Interviewer: What is the target, and where does the binder sit on it?

Designer: It is a PE family protein from Corynebacterium. The site is a largely hydrophobic helical surface with neighbouring loops rich in proline and phenylalanine. All structures and binding effects here are predicted, not measured.

Interviewer: The target sequence is: MAGMHADLDAIRAALQQAHDEVSTLRRIAEKDSPFFPVSAAGAGFAERGERLAAALEEVQQGTIRRLEARLRHFDQIAAATDAIEGTEEENVGELSRNDIG

The starting minibinder, 66 residues long, is: MTYEELKALAGKGTSTDEIQFFWWAYHLMANIDEFSPEQRQDIRAFVEKLRKKYPGSPLLKEIEGF

Predicted starting complex, target first:
């Protein structure tokens, strides 16, 4: 049981580091969003440029969604880690009683 | 790369339009694998237009690194 607490603490540290890194990447992707300078593009490229700009925006939103999903996954792992620790504490208390369900 | 980092590489005399075109091109090239083959052809054509319009630009190397 003592080794499990050390393992859980190591997992939490790794999760926090990963969460910070991905959160930074998400914020960079949100803040650094390029736009197409239509006024400077000229008529011959404006329509094509706008279609590419829409496509790039969709790609960047997909990247943001994937980063957000990673953050949610890290949160789920952290919650599972907390639940394992809480269940271990409950099980120690429950060893003197029969399980109900 | 951020817009401000690209602007610094461009230097003080560089027009806003040039910086914005290269910033936009940078993100297209950085994500090139996310685009369809037809979209990639359009992106390559745009990069060639930038090369011809701004042949001495220090920003060309930033999009050629992909």
């Amino acid at each position: 049981m003592a080794g499990m607490h050390a393992d859980l603490d190591a997992i939490r540290a790794a999760l926090q580091q990963a969460h910070d890194e991905v959160s930074t990447l998400r914020r960079i992707a949100e803040k650094d969003s390029p736009f197409f300078p239509v006024s400077a593009a000229g008529a011959g490229f404006a329509e094509r440029g706008e279609r590419l700009a829409a496509a790039l925006e969709e790609v960047q939103q997909g990247t943001i969604r994937r980063l957000e999903a990673r953050l949610r996954h890290f949160d789920q792992i952290a919650a599972a880690t907390d639940a394992i620790e809480g269940t271990e504490e409950e099980n120690v208390g429950e060893l003197s009683r029969n399980d109900i369900g | 790369m951020t817009y401000e980092e690209l602007k610094a590489l461009a230097g003080k005399g560089t027009s806003t339009d040039e910086i914005q075109f290269f910033w936009w091109a940078y993100h297209l090239m950085a994500n090139i694998d996310e685009f369809s083959p037809e979209q990639r052809q359009d992106i390559r054509a745009f990069v060639e237009k930038l090369r011809k319009k701004y042949p001495g630009s220090p920003l060309l190397k930033e999009i050629e690194g992909f």

How are changes judged?

Designer: Each round changes the best binder so far, called the reference. Only a variant that improves on it is carried forward.

Interviewer: Round one is His27→Val, in the binder's second helix, where histidine rests against target Pro34. Does the variant outperform the reference?

Designer: No, it is predicted to underperform. No reliable bound arrangement emerges, so its contacts are unknown. A short, branched valine may lack the ring's reach, and it suits a helix less well.

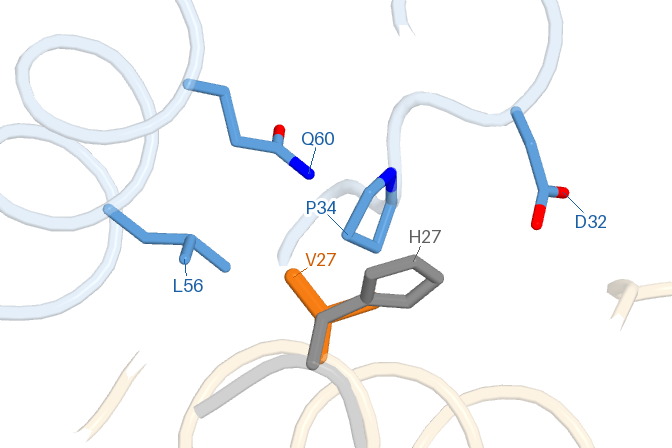
His27→Val overlaid on the reference pose near target Asp32, Pro34, Leu56 and Gln60, with the old side chain gray, the new orange and target residues blue. Throughout, dashed lines are the polar contacts of just the one model drawn; some don't hold up in repeat predictions, and the text doesn't count them.

Interviewer: Next door, binder Leu28 touches target Leu56. If we make Leu28→Ala, do we lose affinity?

Designer: No, predicted affinity is kept. Alanine hardly reaches Leu56, but binder Trp24 now contacts that residue and may compensate.

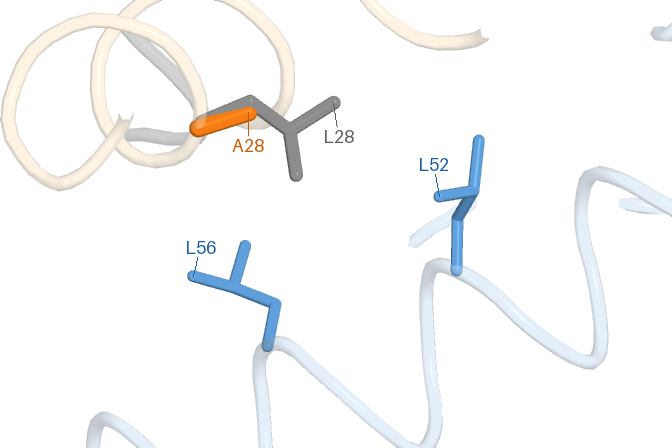
Leu28→Ala beside target Leu52 and Leu56.

Interviewer: In the third helix, binder Phe46 meets target Phe45. How does Phe46→Leu change affinity?

Designer: It probably raises it, by the prediction, and this becomes the reference. Leucine still meets Phe45, while binder Trp24 gains target Pro37 and Phe45, and binder Lys49 hydrogen-bonds to the target's Ala41 backbone. A smaller hydrophobic residue may let its neighbours settle closer.

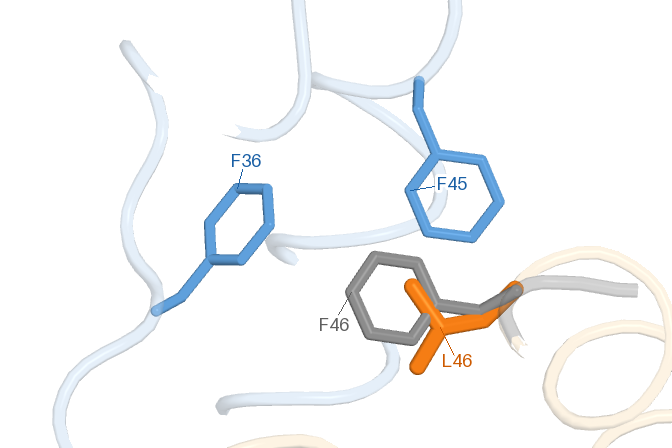
Phe46→Leu with target Phe36 and Phe45.

Interviewer: Now Asp17→Glu + Gln20→Leu + Gln39→Asn + Asp42→Gly. On the target, Asp17 contacts Ala40, Gln20 grazes Pro37, Gln39 grazes Leu52 and Ala55, and Asp42 lies against Arg48 and Leu52. What is the expected affinity change?

Designer: A large decrease, with no dependable placement of the binder. Glycine could weaken the third helix while removing an acid near target Arg48, but no single change can be blamed.

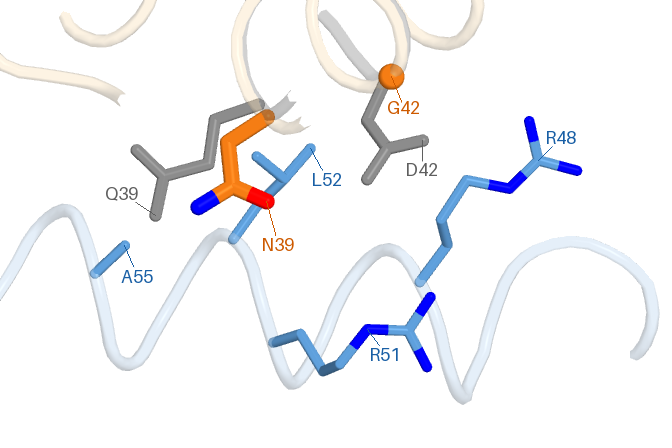
Asp42→Gly and Gln39→Asn overlaid on the reference pose near target Arg48, Arg51, Leu52 and Ala55.

Interviewer: Binder Lys49 lies against target Ala41 and Phe45, besides making that backbone hydrogen bond. Does Lys49→Leu make a weaker binder?

Designer: It is predicted to be stronger, in fact, and is carried forward. Leucine gives up the hydrogen bond but touches both residues, and binder Lys53 reaches target Ala40. This patch seems to suit a nonpolar side chain better than a charged one.

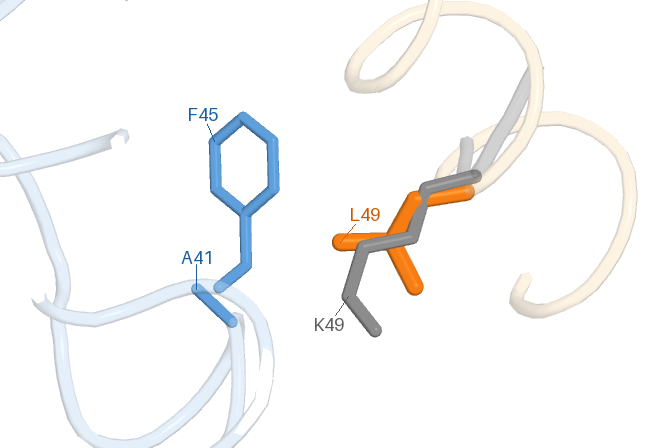
Lys49→Leu beside target Ala41 and Phe45.

Interviewer: Back in the second helix, Trp23 leans on target Pro34. Does Trp23→Lys outperform the reference?

Designer: No, they are predicted to perform alike. Lysine trades the proline contact for a salt bridge with target Asp32, apparently an even exchange.

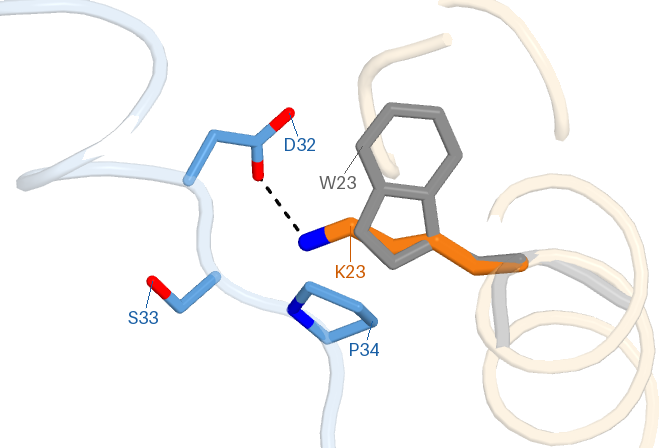
Trp23→Lys with target Asp32, Ser33 and Pro34.

Interviewer: Binder Trp24 spans the target's loop from Pro34 to Pro37 and its helical Gly49, Leu52 and Ala53. Do we lose affinity with Trp24→Phe?

Designer: No, computed affinity holds. Phenylalanine keeps target Phe35, Phe36, Leu52 and Ala53 and adds Leu56, so a smaller aromatic seems sufficient. With no gain, the reference keeps tryptophan.

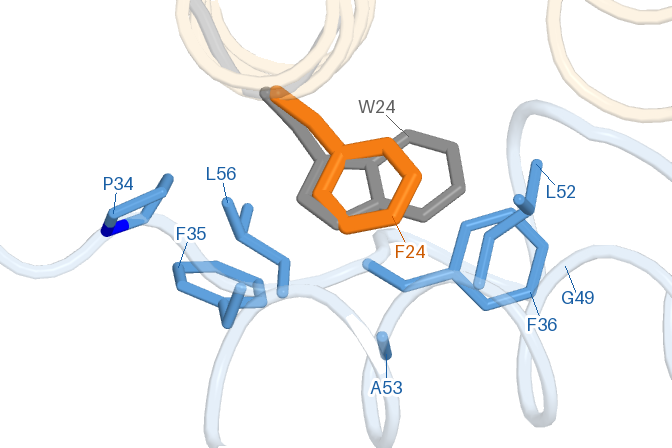
Trp24→Phe among target Phe35, Phe36, Leu52, Ala53 and Leu56.

Interviewer: How does Trp23→Asn, replacing the ring on target Pro34, change affinity?

Designer: It probably leaves it unchanged, as modelled. Asparagine only brushes target Asp32 and Pro34, but binder His27 gains a hydrogen bond to Asp32, which may offset the loss.

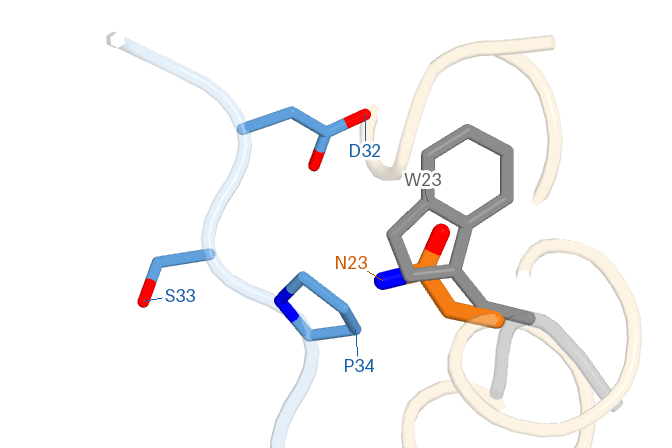
Trp23→Asn near target Asp32, Ser33 and Pro34.

Interviewer: Tyr3, in the binder's first helix, has no consistent target contact. What affinity change is expected for Tyr3→Phe?

Designer: None to speak of. Phenylalanine makes no lasting contact either, so the hydroxyl appears to matter little.

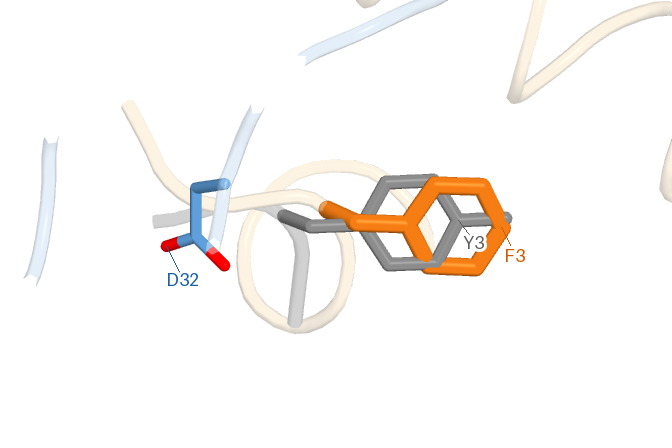
Tyr3→Phe shown with target Asp32.

Interviewer: Asn31, in the binder's second helix, touches target Val59. Might Asn31→Ile weaken binding?

Designer: Yes, predicted binding is far weaker. Isoleucine touches both target Leu56 and Val59, while binder Asp17 replaces Lys53 against target Ala40. These contacts do not explain so large a drop.

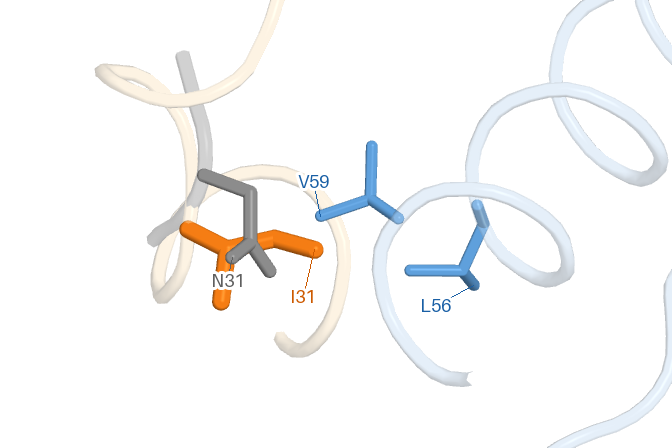
Asn31→Ile beside target Leu56 and Val59.

Interviewer: Trp23→His puts a smaller ring where tryptophan meets target Pro34. Does it outperform the reference?

Designer: Yes, it is predicted to, and it becomes the reference. Histidine keeps Pro34 and hydrogen-bonds to target Asp32. Binder Thr2 and the Tyr3 backbone also engage Asp32, and binder His27 bonds to target Gln60. The advantage may lie in combining ring packing with a polar bond, which neither lysine nor asparagine manages here.

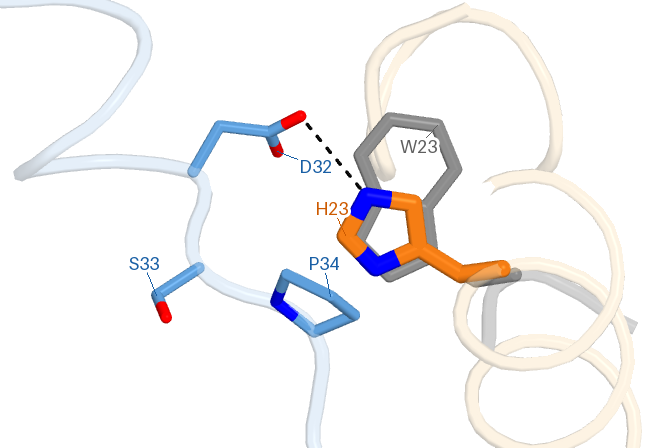
Trp23→His with target Asp32, Ser33 and Pro34.

Interviewer: The binder's own Phe35, in a loop, covers target Ala55, Leu56 and Val59. If we make Phe35→Trp, does affinity fall?

Designer: No, modelled affinity is kept. Tryptophan covers the same residues, and its extra bulk seems to add nothing.

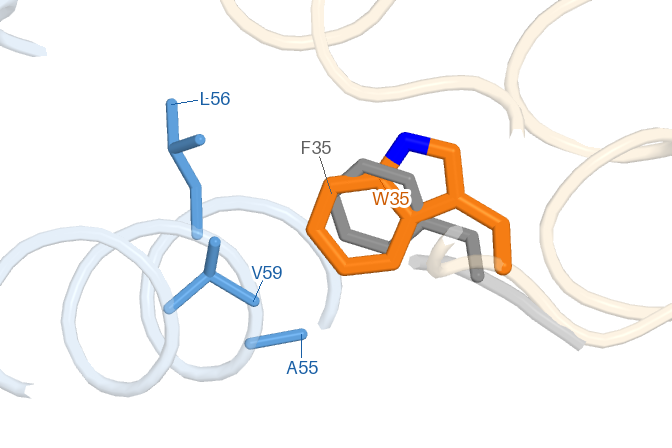
Binder Phe35→Trp against target Ala55, Leu56 and Val59.

Interviewer: Phe21, in the binder's second helix, sits on target Pro37, Ala40 and Ala41. What does Phe21→Leu do to affinity?

Designer: Probably nothing, by the prediction, so phenylalanine stays. Leucine reaches the same residues, suggesting that this patch does not require an aromatic ring.

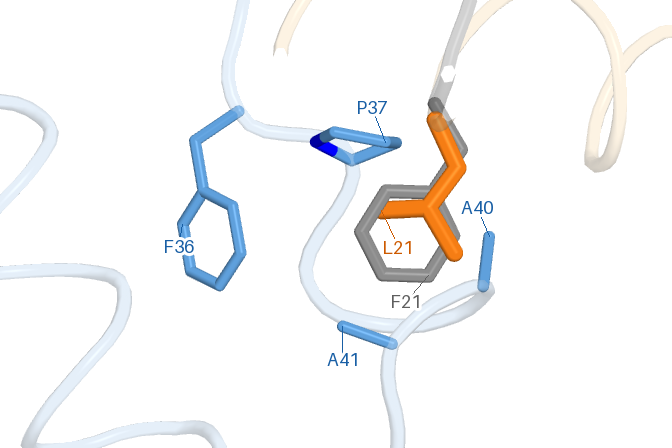
Phe21→Leu with target Phe36, Pro37, Ala40 and Ala41.

Interviewer: Next is Gln20→Asn + Trp24→Phe + Glu34→Lys + Leu49→Tyr. On the target, Gln20 touches Phe35, Trp24 bridges loop and helix, Glu34 meets Val59, and Leu49 covers Ala41 and Phe45. What is the expected affinity change?

Designer: Essentially none. Asn20 adds target Pro37, Phe24 still bridges, and Tyr49 bonds to the target's Ala41 backbone but leaves Phe45. Lys34 keeps Val59 while bringing a positive charge near target Arg66. Gains and losses may cancel.

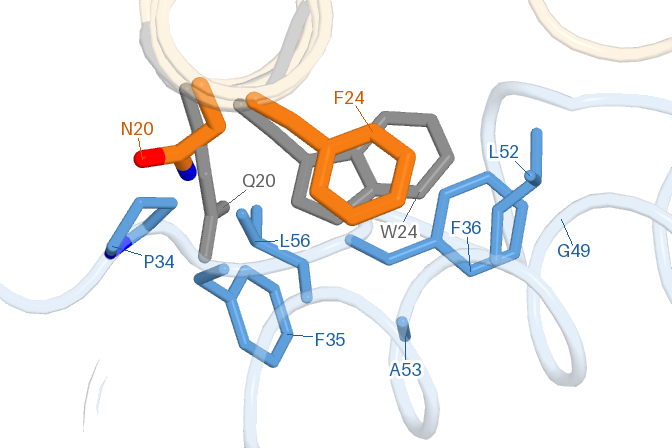
Trp24→Phe and Gln20→Asn with target Pro34, Phe35, Phe36, Leu52 and Leu56.

Interviewer: Binder Leu28 now contacts target Leu52 and Leu56. Would Leu28→Val make a weaker binder?

Designer: Not weaker, just equivalent in the prediction. Valine only skims Leu56, but binder Asn31 and Phe35 pick up Leu56 and Leu52 respectively, perhaps filling in.

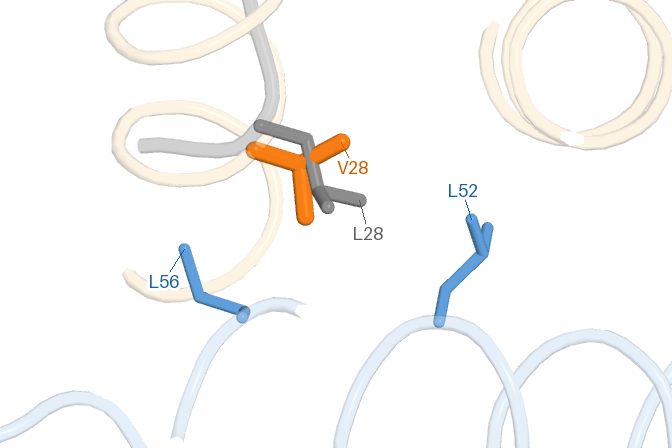
Leu28→Val beside target Leu52 and Leu56.

Interviewer: Consider Phe21→Asp + Glu34→Gln + Phe35→Val + Ala45→Glu. Binder Phe21 covers target Pro37, Ala40 and Ala41, and Glu34 meets target Val59. Binder Phe35 covers target Ala55, Leu56 and Val59, and Ala45 grazes target Phe45 and Arg48. Does this outperform the reference?

Designer: No, it is predicted to underperform by a wide margin. Asp21 and Val35 lose nearly all the packing of the two rings. Gln34 shifts to target Arg66, and Glu45 forms a salt bridge with target Arg48. The lost hydrophobic contact probably outweighs these, though the changes cannot be separated.

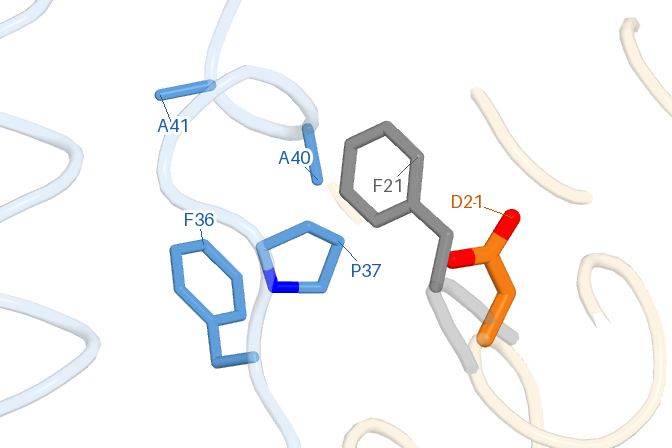
Phe21→Asp near target Phe36, Pro37, Ala40 and Ala41.

Interviewer: If we make Phe21→Ser alone, on that same patch of target Pro37, Ala40 and Ala41, do we lose affinity?

Designer: Yes, predicted affinity falls sharply. Serine scarcely reaches Pro37 and Ala40, and binder Leu49 loses Ala41. Since leucine is tolerated, position 21 seems to need hydrophobic bulk.

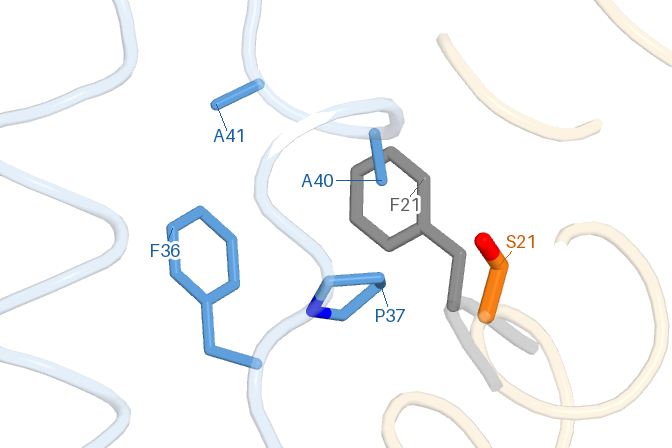
Phe21→Ser near target Phe36, Pro37, Ala40 and Ala41.

Interviewer: Binder His27 now touches target Pro34 and Leu56 and hydrogen-bonds to Gln60. How does His27→Phe change affinity?

Designer: Predicted affinity is probably unchanged. Phenylalanine rests against all of them without the hydrogen bond. Set beside the valine result, this suggests that the ring matters more than the bond.

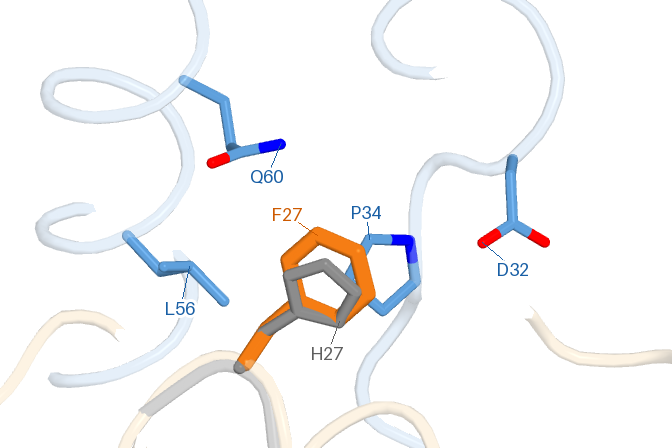
His27→Phe with target Asp32, Pro34, Leu56 and Gln60.

Interviewer: Take Tyr3→Phe + Asp17→Glu + Phe21→Leu + Trp24→Phe. The Tyr3 backbone bonds to target Asp32, Asp17 grazes target Pro37 and Ala40, Phe21 covers those and Ala41, and Trp24 bridges the target's loop and helix. What affinity change is expected?

Designer: An increase, making this the reference. Phe3 keeps the backbone bond, and Glu17 stays peripheral. Leu21 adds target Phe36, while Phe24 gives up target Pro34 and Gly49 and gains Leu56. The changes at 3, 21 and 24 are each neutral alone on earlier references, and Glu17 is never tried alone. The smaller side chains at 21 and 24 may fit better together, but no one change can take the credit.

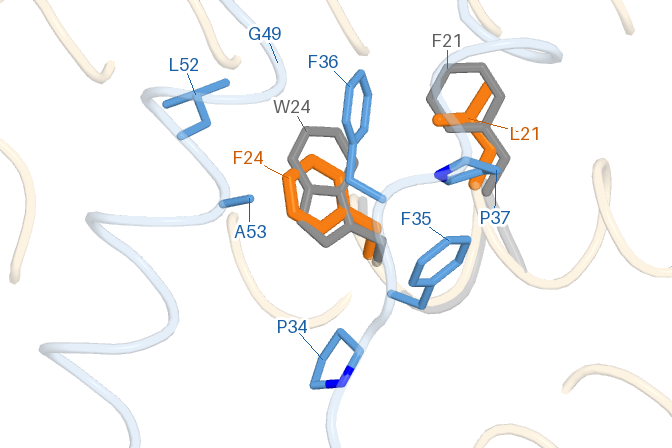
Trp24→Phe and Phe21→Leu among target Phe35, Phe36, Pro37, Leu52 and Ala53.

Interviewer: Which design is best overall?

Designer: That one, which carries Tyr3→Phe + Asp17→Glu + Phe21→Leu + Trp23→His + Trp24→Phe + Phe46→Leu + Lys49→Leu. It is predicted to bind far better than the start, with a confidently modelled interface.

Its sequence is: MTFEELKALAGKGTSTEEIQLFHFAYHLMANIDEFSPEQRQDIRALVELLRKKYPGSPLLKEIEGF

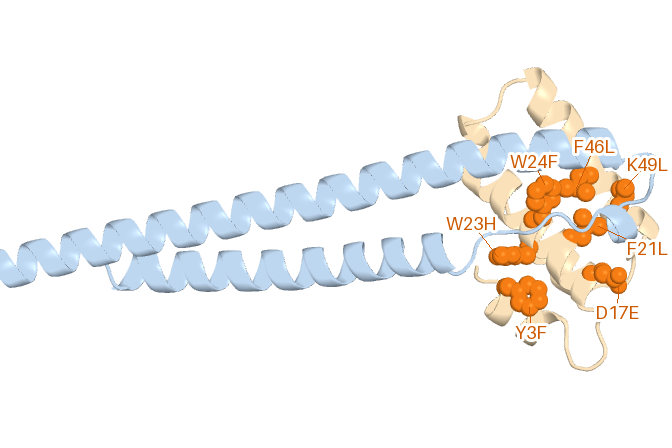
The whole final complex, with the target pale blue, the binder pale orange and side chains that differ from the start as orange spheres.

Interviewer: So what does this target want from a binder?

Designer: The predictions favor a hydrophobic face of moderately sized side chains. Binder position 21 wants leucine or phenylalanine over target Pro37, Ala40 and Ala41, and an aromatic at 24 suits the gap between the target's loop phenylalanines and Leu52. Leucines at 46 and 49 suit target Phe45. At the polar edge, histidine is favored at 23 for target Asp32 and Pro34. Either ring tried serves at 27 and at 35, both beside target Leu56, while 28 tolerates smaller residues.

They disfavor a small polar residue at 21, valine at 27 and isoleucine in place of Asn31, so extra hydrophobic contact is no guarantee. Keeping binder Phe35 and Asp42 is also prudent, although the evidence against valine and glycine there comes only from combined changes.